The target is arsenate reductase.

Target sequence: MSDVTIYHNPRCSKSRETLELLRSRGVEPTVVEYLKTPPGAAELSAILAKLGKAPRDITRAKEAAEAGIAKDLDGVALITALSAHPAAIERPIVVKGDRARVGRPPESVLDLL

Starting binder sequence: SEEEMVKMAIKTVIEIIEILSALLIIVEANENSPLARRIARILQRIIHQLLKILADLRRREKRLQRRRRRRRRRR

Predicted structure:
Amino acid sequence: MSDVTIYHNPRCSKSRETLELLRSRGVEPTVVEYLKTPPGAAELSAILAKLGKAPRDITRAKEAAEAGIAKDLDGVALITALSAHPAAIERPIVVKGDRARVGRPPESVLDLL
Amino acid sequence: SEEEMVKMAIKTVIEIIEILSALLIIVEANENSPLARRIARILQRIIHQLLKILADLRRREKRLQRRRRRRRRRR
């Protein structure tokens, strides 16, 4: 069982490329389709800690605006807004143990391995 | 004034969202029980509605700011 998780959107080319890159290196991650199974606020908070990023850093601006997420929302309030509107979450996110990377570019996730 | 009342409401709604978000994180991190899951779903629903209210208040604030700027430009 791999200890790697990918928060995946199959319709996103960077997400597909990242998954294929992991598989090419012999890693079979646990695949979470976060649009179908959105991460809860606690899970997303833990992911952000592993990324070393603020919630605004993983917010897709266009999708957040479409969801009515205020531009000045921050902190835990923004985390819960992203959990409620998962389309606004940047993807893919790859998690291994205490570390995580956004697969943009996809090669960034190789640092986890 | 109406603008001042809207700004106060925005501040209040944000504070409530922050409190409920912190509570939701605690509830989700604890043991997985039917009660905890029910509480989390209720909190999520409330926060979702507060986010909608906040969006509406921000739109109203923007309209009031535009009206104030137009009045000042007439002078």
């Amino acid at each position: 069982m791999s200890d790697v998780t990918i928060y995946h959107n199959p319709r996103c080319s960077k997400s597909r490329e990242t998954l294929e890159l992991l598989r090419s290196r012999g890693v079979e991650p646990t695949v979470v389709e976060y649009l179908k199974t959105p991460p809860g606020a606690a899970e997303l908070s833990a992911i952000l800690a592993k990324l070393g990023k603020a919630p605004r850093d993983i917010t897709r601006a266009k999708e957040a605006a479409e969801a009515g997420i205020a531009k000045d929302l921050d902190g835990v309030a923004l985390i819960t807004a992203l959990s409620a509107h998962p389309a606004a979450i940047e993807r893919p996110i790859v998690v291994k143990g205490d570390r995580a990377r956004v697969g943009r570019p996809p090669e960034s996730v190789l640092d986890l391995l | 004034s109406e603008e001042e009342m809207v700004k106060m409401a925005i501040k209040t709604v944000i504070e409530i969202i922050e409190i409920l978000s912190a509570l939701l994180i605690i509830v989700e991190a604890n043991e997985n029980s039917p009660l905890a899951r029910r509480i989390a779903r209720i909190l999520q629903r409330i926060i979702h509605q507060l986010l909608k209210i906040l969006a509406d208040l921000r739109r109203r604030e923007k309209r009031l700011q535009r009206r104030r700027r137009r009045r000042r430009r007439r002078r």

The structures and binding effects described here may be plausible, but all are computed predictions rather than measurements.

## Step 1: I47Q

The starting binder is the first template, the best design so far and the one being edited. What does I47Q do in its second helix?

Prediction: The variant ranks worse and is set aside. I47 only grazes target T80, and with glutamine the binder cannot be placed reliably. So faint a contact hardly explains the result; isoleucine may instead help hold the binder's helices together.

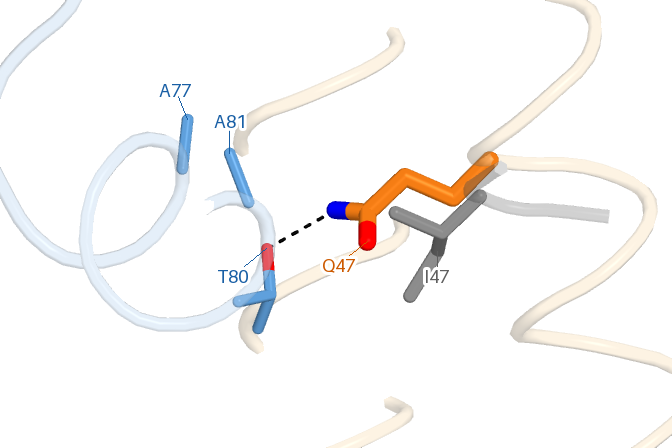
I47Q is shown near target A77, T80 and A81, with the old side chain gray, the new one orange and target residues blue. Each close-up shows one of several predicted models, with close polar atoms joined by dashes; the text goes by what most predictions agree on, which may be fewer bonds.

## Step 2: H48R

How does the binder fare with H48R, one position further along?

Prediction: It is a far better predicted binder and becomes the template. H48 merely brushes target A84 and H85, whereas R48 rests against A84 and hydrogen-bonds to its backbone. Arginine's longer reach probably brings a hydrogen-bond donor to a backbone carbonyl that histidine cannot engage.

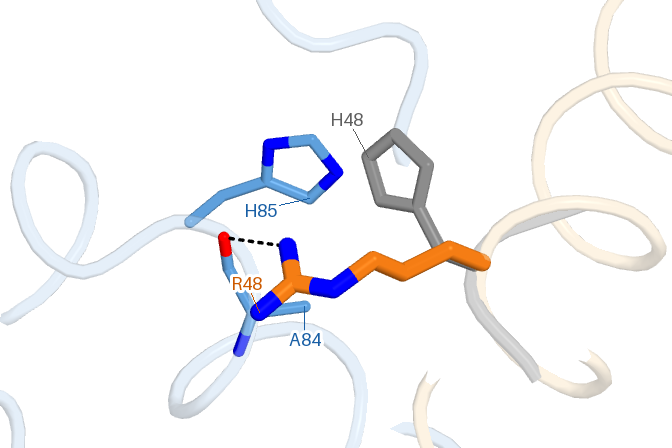
H48R is shown with target A84 and H85.

## Step 3: E18D

What happens when E18D shortens an acidic side chain in the binder's first helix?

Prediction: The edit is predicted to be very damaging, so E18 stays. Glutamate lightly touches target V76 and A77; aspartate does the same and also skims target D74. Repulsion between the acids may contribute, but these marginal contacts do not account for so large a drop.

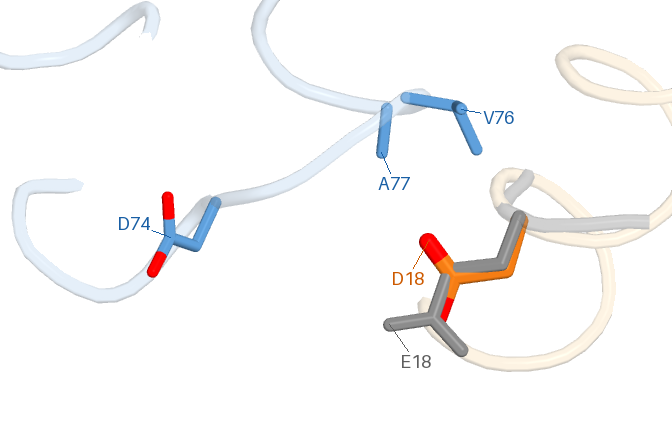
E18D appears beside target D74, V76 and A77.

## Step 4: L24A

L24A trims a first-helix leucine to a methyl group. What follows?

Prediction: The design ranks far worse, and the template is unchanged. L24 lies against target A41, while the alanine variant has no dependable binding arrangement. Alanine is probably too short to cover this small nonpolar side chain on the target.

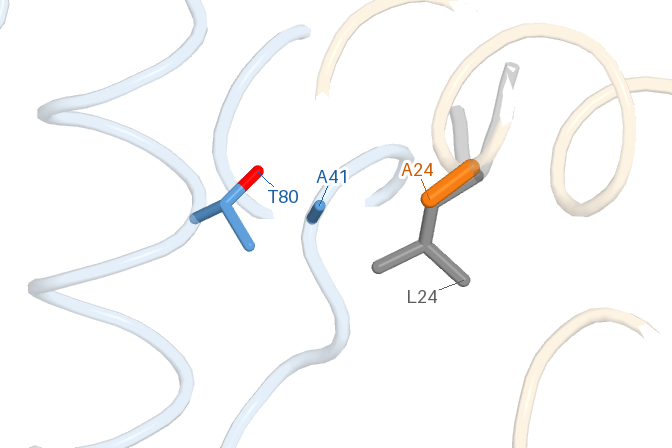
L24A is drawn with target A41 and T80.

## Step 5: A55I

What comes of adding hydrophobic bulk to the second helix with A55I?

Prediction: The result is a much poorer predicted binder, and A55 is retained. Both side chains sit against target G68, so the extra carbons find no new partner. Glycine lets a neighboring helix come close, and branched isoleucine may be awkward in that narrow space.

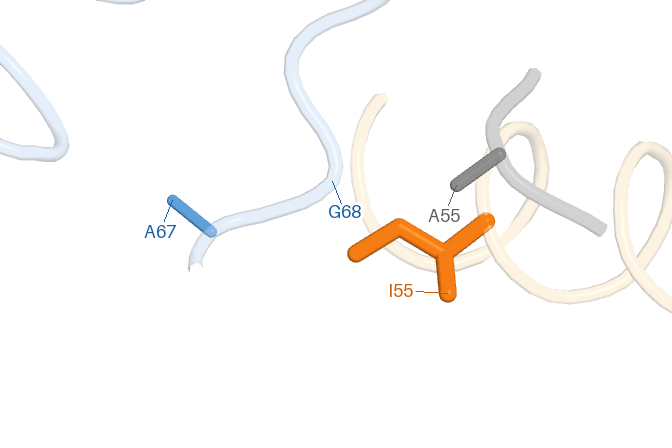
A55I is shown next to target A67 and G68.

## Step 6: S21A

How does the template respond when S21A removes a hydroxyl from the first helix?

Prediction: It ranks far worse, so serine stays. S21 nestles against target V76 and T80 and hydrogen-bonds to T80; with alanine, the binder's placement becomes uncertain. Alanine cannot form that bond, which may help fix the helix on a largely nonpolar surface.

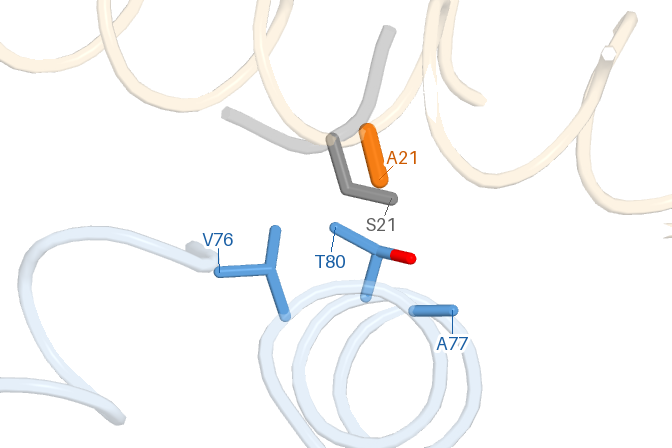
S21A appears with target V76, A77 and T80.

## Step 7: E28K

E28K reverses a charge near the end of the first helix. What is the effect?

Prediction: The edit is predicted to be highly damaging and is dropped. E28 contacts target G40 and A41 and hydrogen-bonds to the backbone of A41 and A42, whereas the lysine variant yields no trustworthy complex. These alanines begin a target helix, where exposed backbone NH groups suit a carboxylate. Lysine cannot accept their hydrogen bonds, a likely reason for the loss.

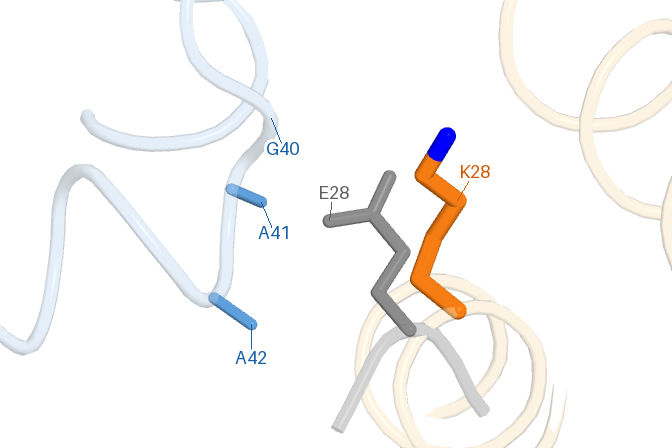
E28K is shown with target G40, A41 and A42.

## Step 8: E28I

What if the same position becomes hydrophobic, through E28I?

Prediction: This variant ranks far worse than the template, which keeps E28. The backbone hydrogen bonds to target A41 and A42 disappear, and the binder sits differently, with I28 against target A77. The shift suggests that glutamate helps set the binder's position.

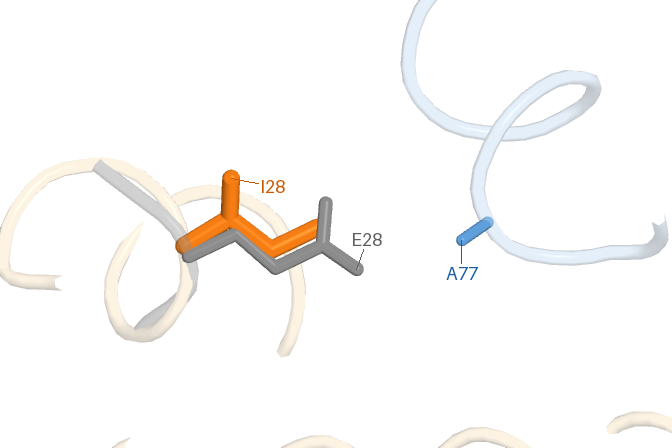
E28I is drawn near target A77, with the old binder laid onto the new pose.

## Step 9: A29M

How does the longer side chain of A29M affect the design?

Prediction: The edit is predicted to be tolerated, ranking about the same, and is not carried forward. Methionine, like alanine, only grazes target A42, although elsewhere binder L24 loses its contact with target A41. Position 29 seems to lie at the rim, where added length gains little.

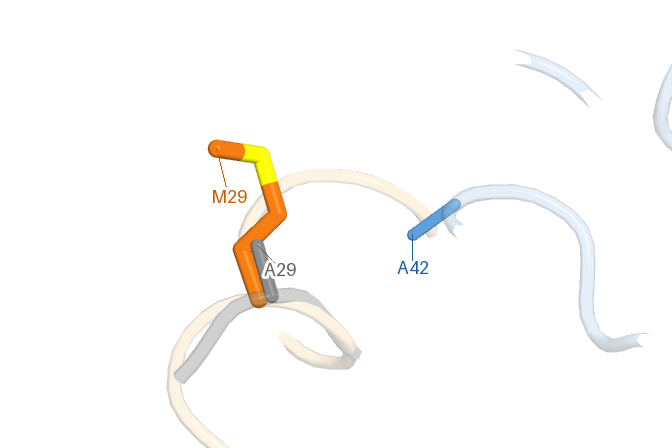
A29M appears beside target A42.

## Step 10: I25V

I25V removes a single carbon from a first-helix side chain. How does that rank?

Prediction: It ranks far worse, and I25 remains. Isoleucine spans target A41, A42 and V76, while valine keeps the alanines but no longer reaches V76. Bridging these two target helices appears to be an important job of this position.

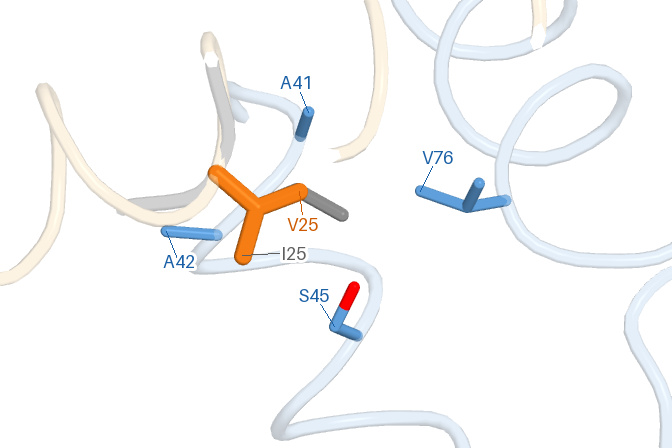
I25V is shown among target A41, A42, S45 and V76.

## Step 11: L24T

What does a small, polar side chain do in the edit L24T?

Prediction: It makes a much poorer predicted binder, so the template keeps leucine. The snug contact with target A41 fades to a light touch. Threonine is shorter and less favorable in helices, and either property could contribute.

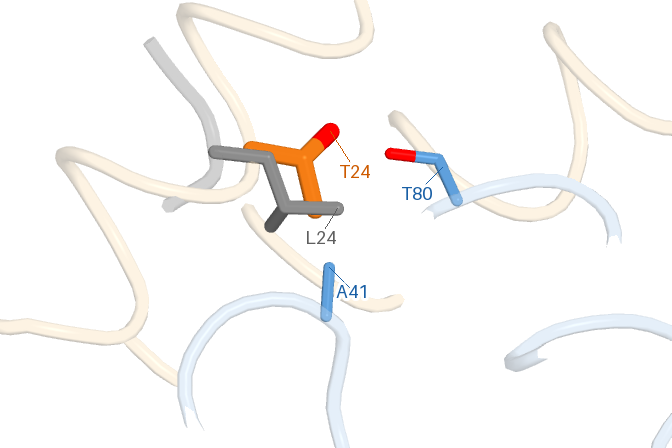
L24T is drawn beside target A41 and T80.

## Step 12: I17A

Earlier in the first helix, what is the result of I17A?

Prediction: The design ranks worse and is not kept. I17 presses against target A77, which alanine scarcely reaches, and binder A55 also loses contact with target G68. The larger side chain probably supplies nonpolar contact while helping to seat both binder helices.

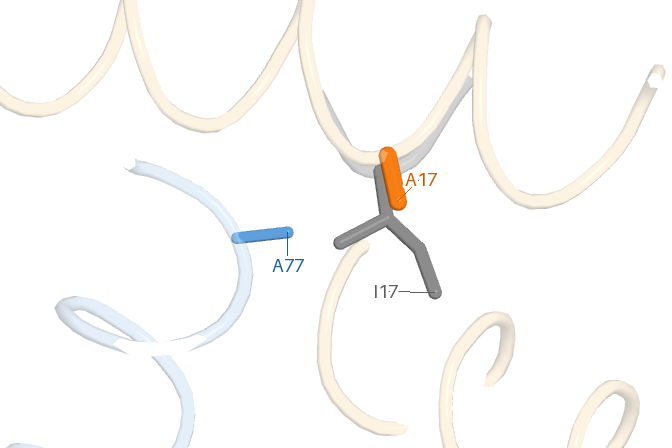
I17A appears with target A77.

## Step 13: S21T

S21T keeps a hydroxyl and adds a methyl group. How does it fare?

Prediction: The edit is predicted to be very damaging, leaving the template as it is. Serine fits against target V76 and T80 and hydrogen-bonds to the latter, but the threonine variant cannot be positioned with confidence. A hydroxyl alone is apparently insufficient; the added branch may crowd the site or turn the hydroxyl away.

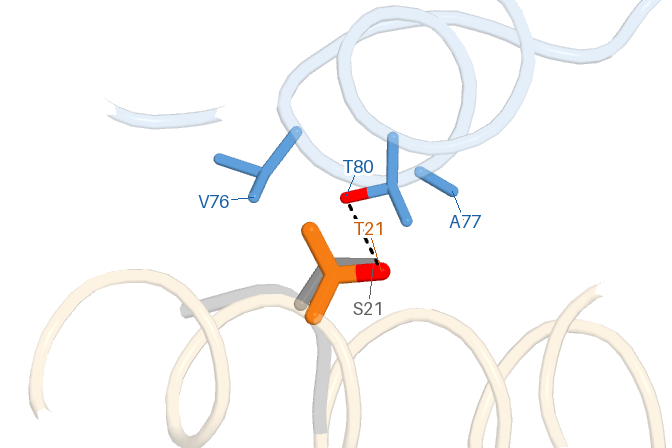
S21T is shown near target V76, A77 and T80.

## Step 14: L51H

What happens when L51H puts a polar ring in the second helix?

Prediction: The variant is a far poorer predicted binder and is discarded. L51 leans on target A81, and no reliable complex emerges with histidine. Alanine's methyl group offers a polar ring no hydrogen-bond partner, so leucine is plausibly the better match.

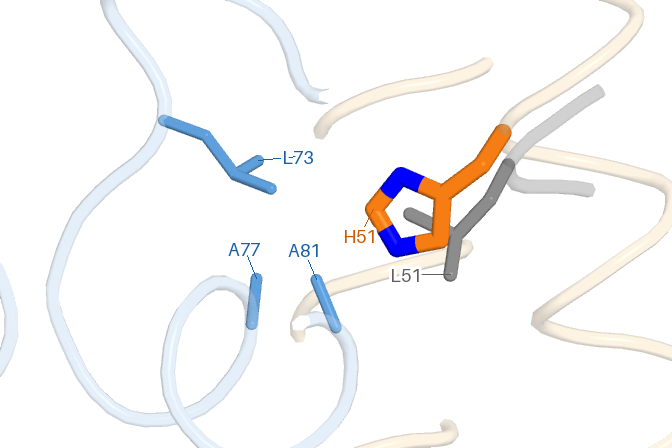
L51H is drawn with target L73, A77 and A81.

## Step 15: E28Y

How does an aromatic side chain, introduced by E28Y, compare with glutamate?

Prediction: It ranks far worse, so E28 is retained. Glutamate's hold on the backbone of target A41 and A42 gives way to an uncertain binding arrangement. Tyrosine can hydrogen-bond, but it is bulky and uncharged. Together with lysine and isoleucine, it suggests that this helix end prefers a carboxylate.

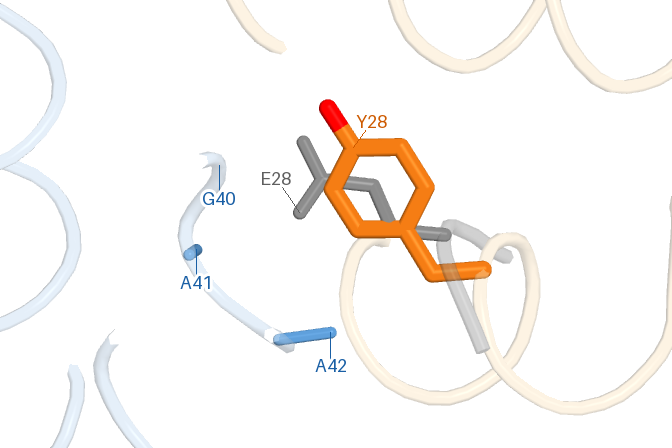
E28Y appears near target G40, A41 and A42, with the variant laid onto the earlier design's pose.

## Step 16: I25F

I25F enlarges a hydrophobic side chain in the first helix. What does it do?

Prediction: The edit is predicted to be severely damaging and is not adopted. Isoleucine fits among target A41, A42 and V76, whereas phenylalanine leaves the binder's position in doubt. The rigid ring may be too large for a space that valine is too short to span.

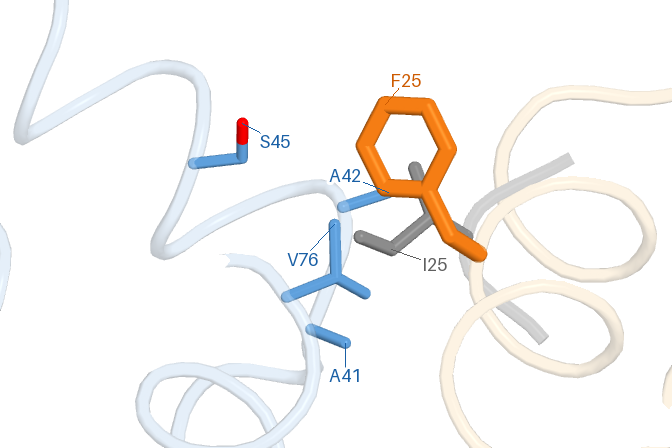
I25F is shown with target A41, A42, S45 and V76.

## Step 17: L51V

What is the effect of L51V, which stays nonpolar but shortens the side chain?

Prediction: The design ranks far worse, and L51 stays. Valine contacts target I69 instead of target A81. Since histidine also fares poorly here, the position seems to need leucine's reach and shape as well as its nonpolar character.

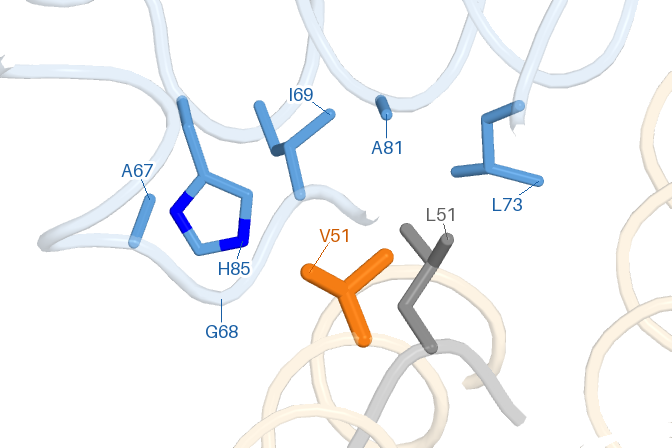
L51V is drawn among target A67, G68, I69, L73, A81 and H85.

## Step 18: R58K

R58K exchanges one positive side chain for another in the second helix. How does it compare?

Prediction: The variant is a better predicted binder and becomes the template. K58 preserves the salt bridge to target D72 and adds contact with target A70. Lysine's slender, flexible chain may lie along that loop more easily while still pairing the charges. The gain comes even though binder E18 now sits close to the similarly charged target D74.

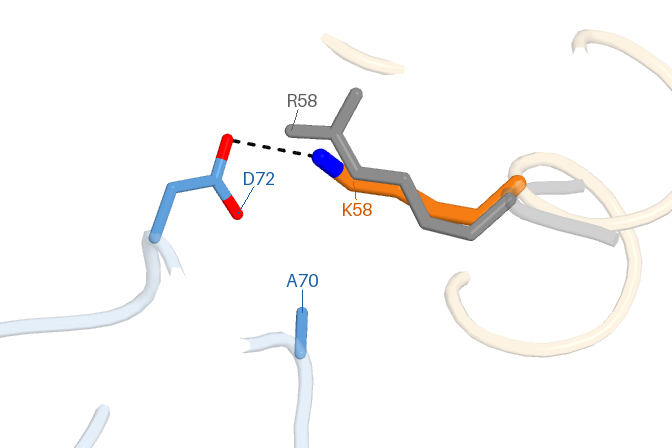
R58K appears with target A70 and D72.

## Step 19: L24F

On this template, what does the aromatic ring of L24F do?

Prediction: It gives a much poorer predicted binder, so leucine is kept. F24 still rests against target A41, and the close approach of binder E18 to target D74 is gone. These contacts do not explain the drop, though the ring may subtly alter how the helix sits.

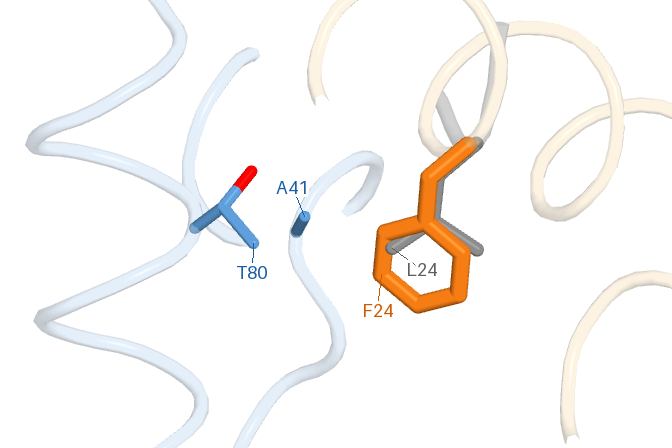
L24F is shown beside target A41 and T80.

## What this target wants

The best design carries H48R and R58K and ranks far better than the starting binder, with a confidently predicted interface.

Final binder sequence: SEEEMVKMAIKTVIEIIEILSALLIIVEANENSPLARRIARILQRIIRQLLKILADLKRREKRLQRRRRRRRRRR

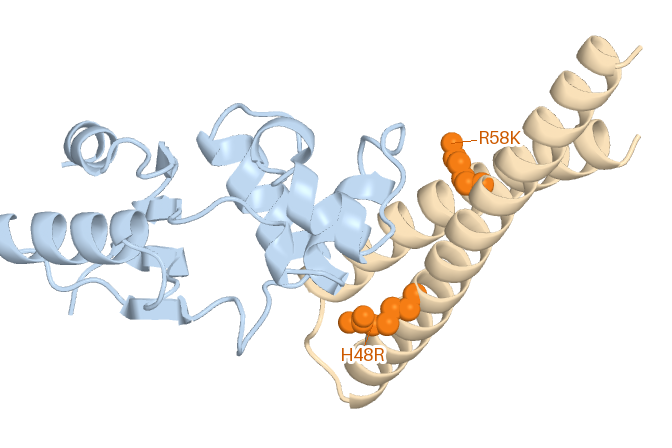
The whole final complex is shown with the target pale blue, the binder pale orange and the side chains changed by H48R and R58K as orange spheres.

The predictions favor closely fitted aliphatic side chains on this alanine-rich surface. Binder I17 covers target A77, binder L24 covers target A41, and binder L51 covers target A81, while binder I25 bridges target A41, A42 and V76. Size and shape appear to matter as much as hydrophobicity, since both smaller and larger replacements rank far worse at positions 24 and 25.

The favored polar contacts are similarly specific. They are a small serine at binder position 21 for target T80, glutamate at 28 for the backbone of target A41 and A42, arginine at 48 for the backbone of target A84, and lysine at 58 for target A70 and D72. Both predicted gains come from long, basic side chains on the second helix that make an additional contact.

The predictions argue against shortening binder I17, E18 or L51, placing glutamine at 47 or histidine at 51, and enlarging A55 to isoleucine. Every replacement tried for binder S21 or E28 is predicted to be very damaging, while methionine at 29 is tolerated without benefit. Even conservative edits deserve caution here, because a single carbon added or removed can be enough to make a far poorer predicted binder.